Engineer: The target is large ribosomal subunit protein uL10, from Bacteria candidate phyla: MPNERNKKLVKEIKEKIETANSITFTDYAGISADQANALRQKVKDAGGEVLVAKNTLFKAAIDENGDKSITDAKKDLEGPTMTIFGFKDPILPIKALFEFAKNIDLPKVKSAIIEGIYNSAEKVSVIKTIPSKEELLTKIVSSMNSPISGFVNTISGVQRKFIFAVNAIAKKKTEGGAN

The starting nanobody, numbered sequentially along its chain: QVQLVESGGGPVEAGGSLRLSCAASGRTFEDYDMAWFRQAPGKEREFLSVLEDDGDVTSIADSVKGRFTMSRDPAKITVYLQMNGLKPEDTAVYYCAAHRTLEDPDPGDAAGYHDWGQGTQVTVSS

Modelled complex:
């Protein structure tokens, strides 16, 4: 039955929204099937997933979620929408997207929910320069000879705060003092 | 990931019929919708028909409505495109494509389809 199929699909989208550490909404009009599949592979390699869901079903999943920050994204679910989930590192799939779009300028970012915070397309463009968890770990390991396990457990918090600090620094220029 | 292999293409006279097959392998049988597209020389890929995993055809292009019929053999995880009343303008490479049931792209939106076969040539002579 179509109504039961839709209910199942909404539940599946809701589960992805709940488990994702980032959700990026893009306009994919003009992208070819081959380009879309290249992007899917690049995002998959970065620990994410690409989803092309019907906007009405995605909006229904947002409504069932109840999170106010994801609700702000409903306005961006208009027209052709390709959604990119980051399930592990919230930043790596966003970087993969911008690297993919470097030459073809597609897909166009509409917005992103990153660690529960709504970000406009302009803010997402800045976020692509933020070091990933792996990049931060590499820098720390390169300058230290110590057990890594404790750093790994706390680095996702560092990335989250770093994202917000970069946004604040773009306005205030106080990066070093915020840590 | 699903692997898709098309077959059944070839030359045919105008007014004739062909039946295309698309065999799917991998983890496809309950989680994917299947579609047919075609691409004529020098043109963009054109959507033809999509069939849901439960066997329902949910959309068919106006250009082929009444002439082409999509169907499925669930025992073999195979979809078919029965093409009747073939015309020279039906000459194209015919592609089988798949998207997850979780996804619901607009039917003509090839970017929403994950998996594609390599295509089978259909050539309709006058």
């Amino acid at each position: 039955m179509p109504n039961e199929r839709n209910k199942k699909l909404v539940k599946e989208i809701k589960e992805k929204i709940e488990t994702a550490n980032s959700i990026t909404f893009t306009d994919y009009a003009g992208i070819s099937a081959d380009q879309a599949n290249a992007l899917r592979q690049k995002v998959k390699d970065a620990g994410g997933e690409v989803l092309v869901a019907k906007n009405t079903l995605f909006k229904a999943a947002i409504d069932e979620n109840g999170d106010k920050s994801i609700t702000d994204a409903k306005k961006d679910l208009e027209g052709p929408t390709m959604t990119i989930f980051g399930f592990k590192d919230p930043i790596l799939p966003i970087k993969a997207l911008f690297e993919f779009a470097k030459n073809i300028d597609l897909p166009k970012v509409k917005s992103a929910i990153i660690e529960g915070i709504y970000n406009s397309a302009e803010k997402v463009s800045v976020i692509k320069t933020i070091p990933s968890k792996e990049e931060l770990l590499t820098k720390i390991v390169s300058s230290m000879n110590s057990p890594i396990s404790g750093f790994v457990n706390t680095i996702s918090g560092v990335q989250r705060k770093f994202i917000f600090a970069v946004n604040a620094i773009a306005k205030k220029k106080t990066e070093g003092g915020a840590n | 990931q699903v692997q898709l292999v098309e077959s059944g293409g070839g030359p045919v006279e105008a007014g004739g019929s062909l039946r295309l097959s698309c065999a799917a392998s991998g983890r496809t049988f309950e989680d994917y919708d299947m579609a047919w597209f075609r691409q004529a020389p020098g043109k963009e890929r054109e959507f033809l028909s999509v069939l849901e995993d439960d066997g329902d055809v949910t959309s068919i292009a106006d250009s082929v409505k009444g002439r082409f019929t999509m169907s499925r053999d669930p025992a073999k995880i195979t979809v078919y495109l029965q093409m009747n009343g073939l015309k020279p303008e039906d000459t194209a490479v015919y592609y089988c494509a798949a998207h997850r049931t979780l996804e619901d792209p607009d039917p003509g939106d090839a970017a929403g389809y994950h998996d594609w076969g390599q295509g089978t040539q259909v050539t309709v002579s006058s």

All structures and binding changes here come from computed predictions, not measurements.

Is L102I+E103L, in the binder's CDR3, predicted to disrupt association with the target?

Analyst: Yes, severely. Leu102 lay against the target's Glu12, Ile13, Lys16 and Leu51, while Glu103 touched Leu51 and Val52 and hydrogen-bonded to the Val52 backbone. The variant has no reliable docking position. Leucine's inability to make that side-chain bond may matter, but the two edits can't be separated.

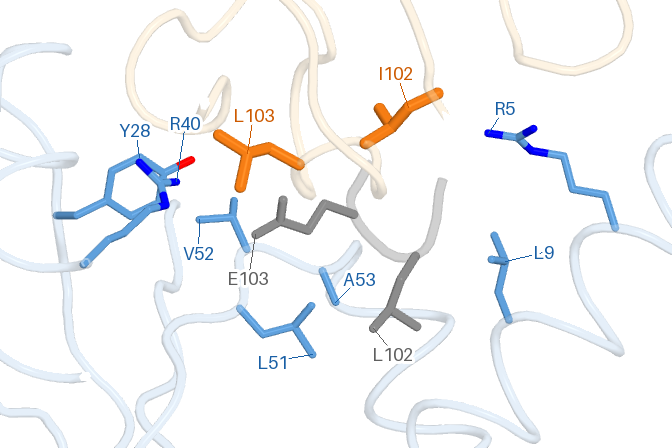
L102I+E103L overlaid on the earlier pose near target Leu51 and Val52, with old side chains gray, new ones orange and target residues blue. These views use one predicted model apiece and draw its polar contacts as dashes; the text follows the consensus of the predictions, so the two can differ.

Engineer: Does H114Q strengthen or weaken the modelled complex?

Analyst: Strengthens it, making this the incumbent. Like histidine, the CDR3 glutamine rests against the target's Arg40 and bonds through its backbone to Asn37. Elsewhere, binder Asp53 loses its salt bridge to target Arg5, so the contacts don't explain the gain.

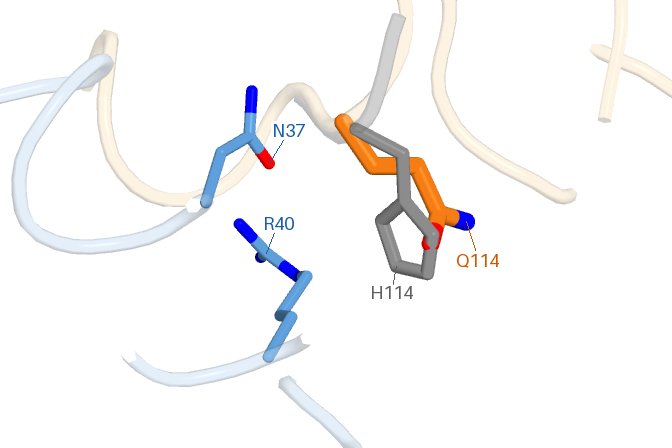
H114Q beside target Asn37 and Arg40.

Engineer: Tighter or looser predicted binding after P105K+G112L?

Analyst: Much looser. In CDR3, Pro105 only grazed the target's Val52, and Gly112 grazed Arg40 and Val52. With both enlarged, no dependable pose emerges. Crowding is plausible, though either edit could be responsible.

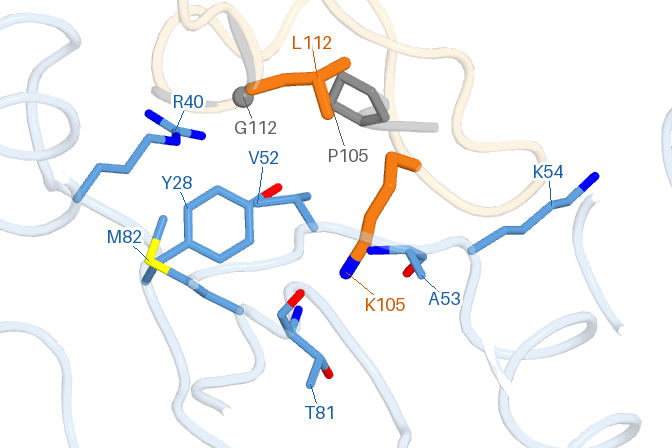
P105K+G112L overlaid on the earlier pose near target Arg40 and Val52.

Engineer: Is D53T+L102I+A111V expected to increase affinity?

Analyst: Yes, an increase is expected, and all three carry forward. CDR2's Asp53 hardly reached target Arg5, and threonine makes no lasting contact. Ile102 keeps leucine's contacts and picks up Ile13. CDR3's Val111 adds Ala36 to alanine's partners, Tyr28 and Ile31. Binder Glu103 also gains a salt bridge to Arg40, and Tyr113 a backbone bond to Asn37.

Fuller hydrophobic packing may help, but no edit is isolated. Since Ile102 is tolerated here, E103L looks the likelier cause of the earlier lost pose.

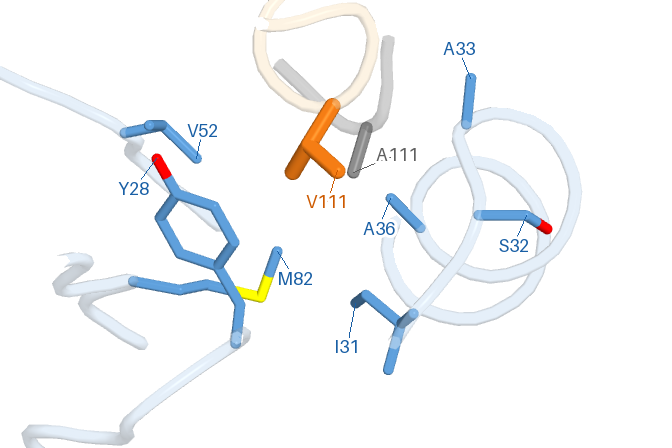
A111V among target Tyr28, Ile31 and Ala36.

Engineer: Give a predicted verdict on G112L alone: tighter, looser, or same binding?

Analyst: Far looser. Leucine presses on the target's Val52, which glycine only brushed, but the binder loses the contacts of Glu52 with Arg5 and Ile102 with Lys16, plus Gln114's bond to Asn37. A new salt bridge from binder Asp31 to Lys8 doesn't compensate. The loop probably needs glycine's small size or backbone freedom.

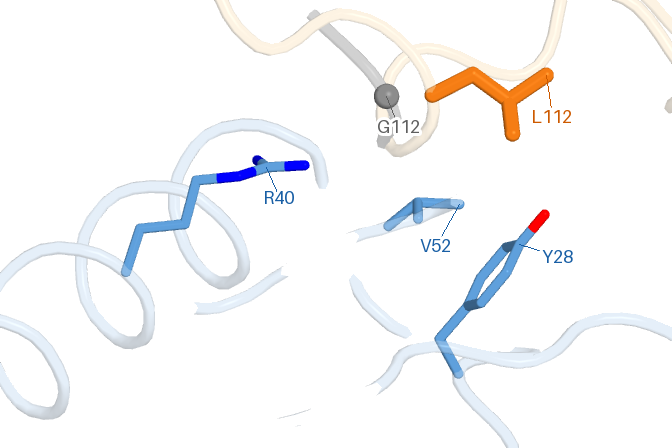
G112L near target Tyr28, Arg40 and Val52.

Engineer: Tell me what E103T does to predicted affinity.

Analyst: Lowers it. Glutamate paired with the target's Arg40 and touched Leu51 and Val52; threonine keeps only Leu51. Binder Arg100 also loses its bond to the Val50 backbone, although Asp104 gains contacts with Arg5 and Leu9. An acidic group may be what position 103 needs.

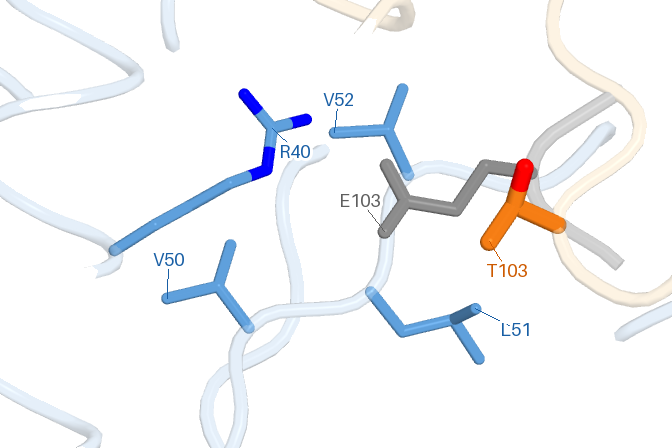
E103T near target Arg40, Leu51 and Val52.

Engineer: Does T101S+G112N disrupt the modelled association?

Analyst: Yes, badly. CDR3's Thr101 lay against the target's Arg5, whereas serine only skims Arg5 and Leu9. Asn112 makes glancing contact with Tyr28 and Val52. As with G112L, binder Glu52 stops packing on Arg5 and Gln114 loses its bond to Asn37. That points toward the missing glycine, without clearing serine.

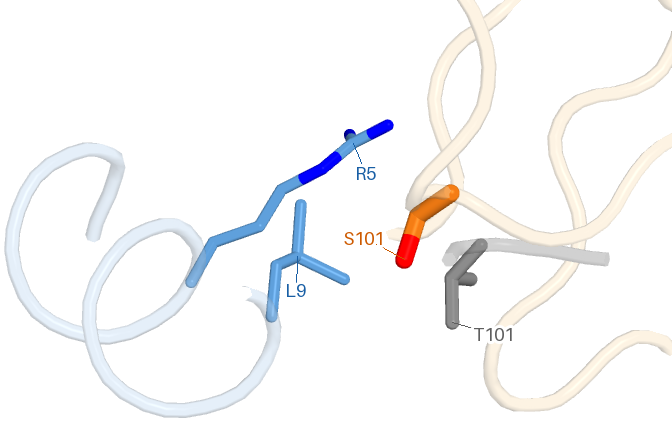
T101S beside target Arg5 and Leu9.

Engineer: Should R100T strengthen or weaken the complex?

Analyst: It is predicted to weaken it. CDR3's Arg100 formed a salt bridge with the target's Glu49 and a hydrogen bond to the Val50 backbone. Short, neutral threonine holds no steady contact. Those bonds seem to outweigh any repulsion between arginine and nearby Lys16.

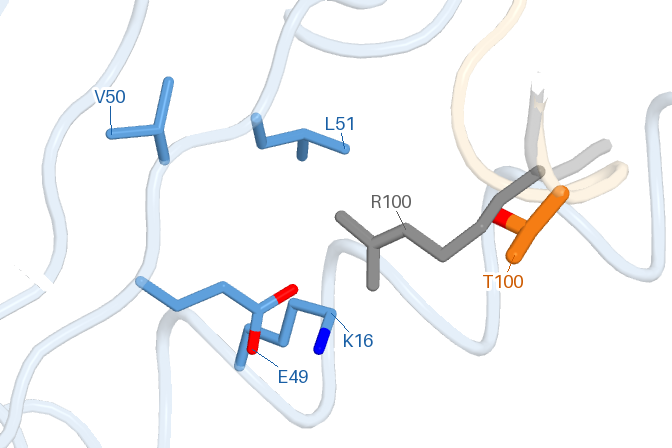
R100T near target Lys16, Glu49 and Val50.

Engineer: Tighter or looser computed binding after D109E+G112L?

Analyst: Looser. CDR3's Glu109 keeps aspartate's packing and hydrogen bond with the target's Tyr28, and Leu112 again meets Val52. Binder Val111 loses Ile31, and framework Trp116 loses Ala33. The drop is smaller than with G112L alone, but the incumbent stays.

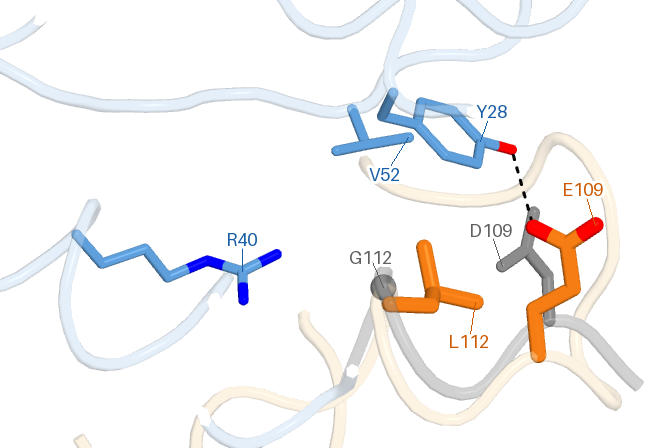
D109E+G112L near target Tyr28, Arg40 and Val52.

Engineer: Is P105A expected to raise affinity?

Analyst: Yes, a rise is expected, and it becomes the incumbent. Where proline just grazed the target's Val52, alanine sits against Val52 and Ala53. Binder Thr101 and Asp104 gain bonds to Arg5, while Asp109 leaves Tyr28 and Ile102 leaves Lys16. Removing the ring may let the loop settle closer to the target.

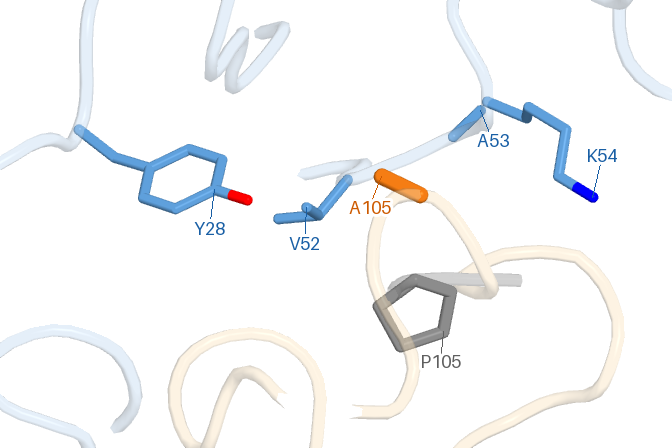
P105A beside target Val52 and Ala53.

Engineer: Your verdict on T101Y: tighter, looser, or same?

Analyst: Much looser, by prediction. Threonine touched and backbone-bonded to the target's Arg5. Tyrosine reaches Leu9, Ile13, Leu51 and Ala53 and bonds to Glu12 and Lys54, but the pose shifts and binder Arg100 loses its salt bridge to Glu49. The ring seems to take space Ile102 used, so its many contacts come at the expense of the original fit.

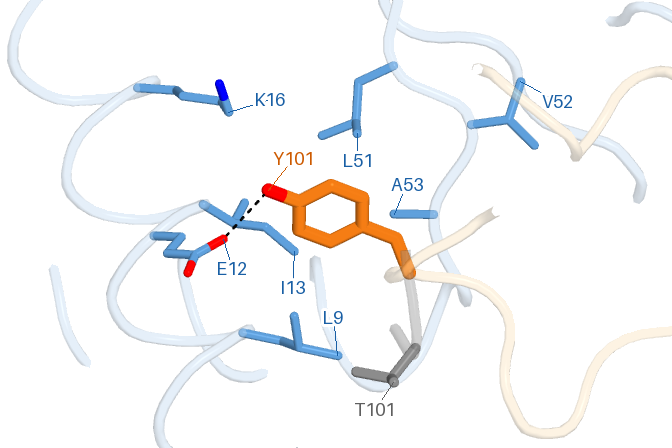
T101Y near target Leu9, Glu12, Ile13 and Leu51, with the old binder overlaid on the new pose.

Engineer: Tell me what T101P+E103D does to modelled affinity.

Analyst: Raises it, and both join the incumbent. Pro101 gives up threonine's hold on target Arg5, only brushing it and Leu9. Asp103 keeps the hydrogen bond to the Val52 backbone but sheds the packing and the Arg40 salt bridge. Binder Ala105 gains a backbone-to-backbone bond with Val52, and Asp104 trades its Arg5 salt bridge for a bond to the Lys54 backbone. The pair may shape the loop to follow that stretch of target, though neither earns the credit alone.

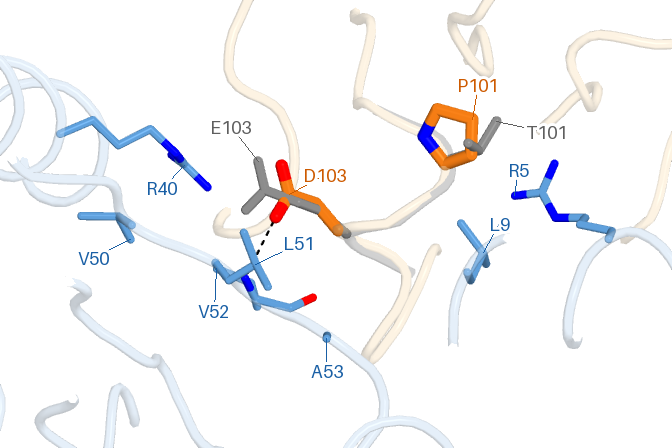
T101P+E103D near target Arg5, Leu9 and Val52.

Engineer: Is D103Y predicted to disrupt association?

Analyst: Yes, severely. Tyrosine loses aspartate's bond to the target's Val52 and scarcely touches it. Binder Glu52 lets go of Arg5, and Arg100 loses Val50 while gaining a salt bridge to Glu12. A bulky neutral ring appears unable to replace the acid.

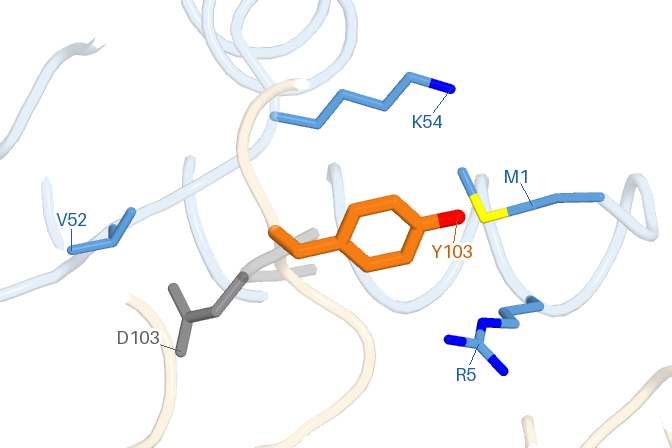
D103Y near target Arg5, Val52 and Lys54, with the old binder overlaid on the new pose.

Engineer: Does Q114E strengthen or weaken the predicted complex?

Analyst: Does neither, so Gln114 stays. Glutamate keeps the backbone bond to the target's Asn37 and the packing on Arg40. Despite the opposite charges, no salt bridge appears.

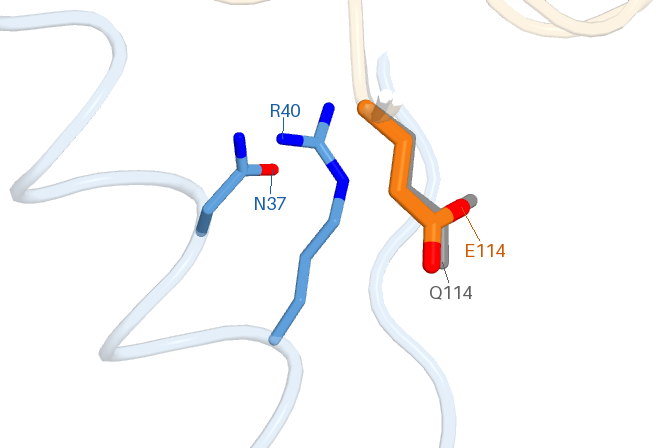
Q114E beside target Asn37 and Arg40.

Engineer: Tighter or looser after V111L?

Analyst: Far looser in the prediction. Leucine keeps valine's contacts with the target's Tyr28, Ile31 and Arg40 and adds Ala36, yet binder Asp104 loses its bond to Lys54 and Trp116 leaves Ala33. The longer side chain probably overfills the site.

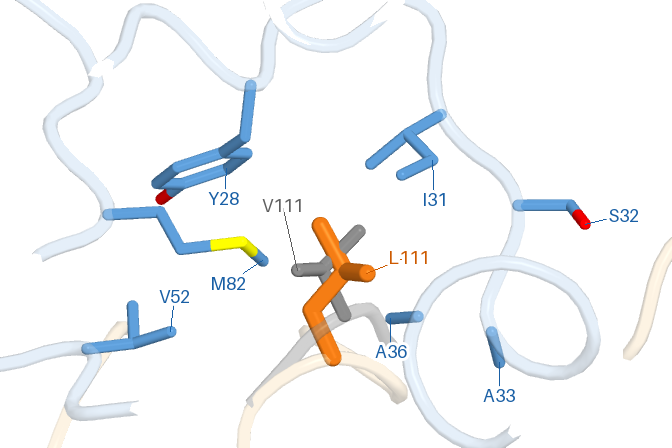
V111L among target Tyr28, Ile31 and Ala36.

Engineer: Which design is best overall?

Analyst: The one carrying D53T+T101P+L102I+E103D+P105A+A111V+H114Q, which has a confident modelled interface and is predicted to bind far better than the start: QVQLVESGGGPVEAGGSLRLSCAASGRTFEDYDMAWFRQAPGKEREFLSVLETDGDVTSIADSVKGRFTMSRDPAKITVYLQMNGLKPEDTAVYYCAAHRPIDDADPGDAVGYQDWGQGTQVTVSS

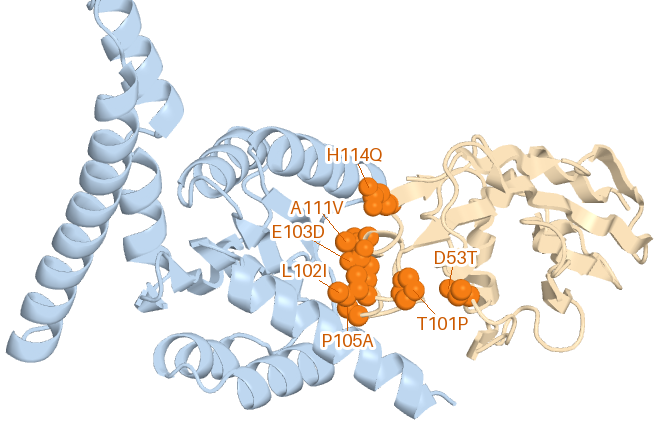
The final complex, target pale blue and binder pale orange, with side chains that differ from the start as orange spheres.

Engineer: What does this target want from a binder?

Analyst: The predictions favor a CDR3 that hydrogen-bonds along the target's backbone from Val50 to Lys54. That takes arginine at binder position 100, also paired with target Glu49, an acid at 103, aspartate at 104 and a small alanine at 105. Hydrophobic packing comes from Ile102 against Leu9, Ile13 and Leu51, and Val111 against Tyr28 and Ile31. At the edges, binder Asp33 and Glu52 pair with target Arg5, Trp116 rests on Ala33, and glutamine or glutamate at 114 lies against Arg40.

They favor a compact residue at 101, here proline alongside Asp103, and disfavor tyrosine at 101, neutral residues at 103, threonine at 100, leucine at 111 and replacing Gly112.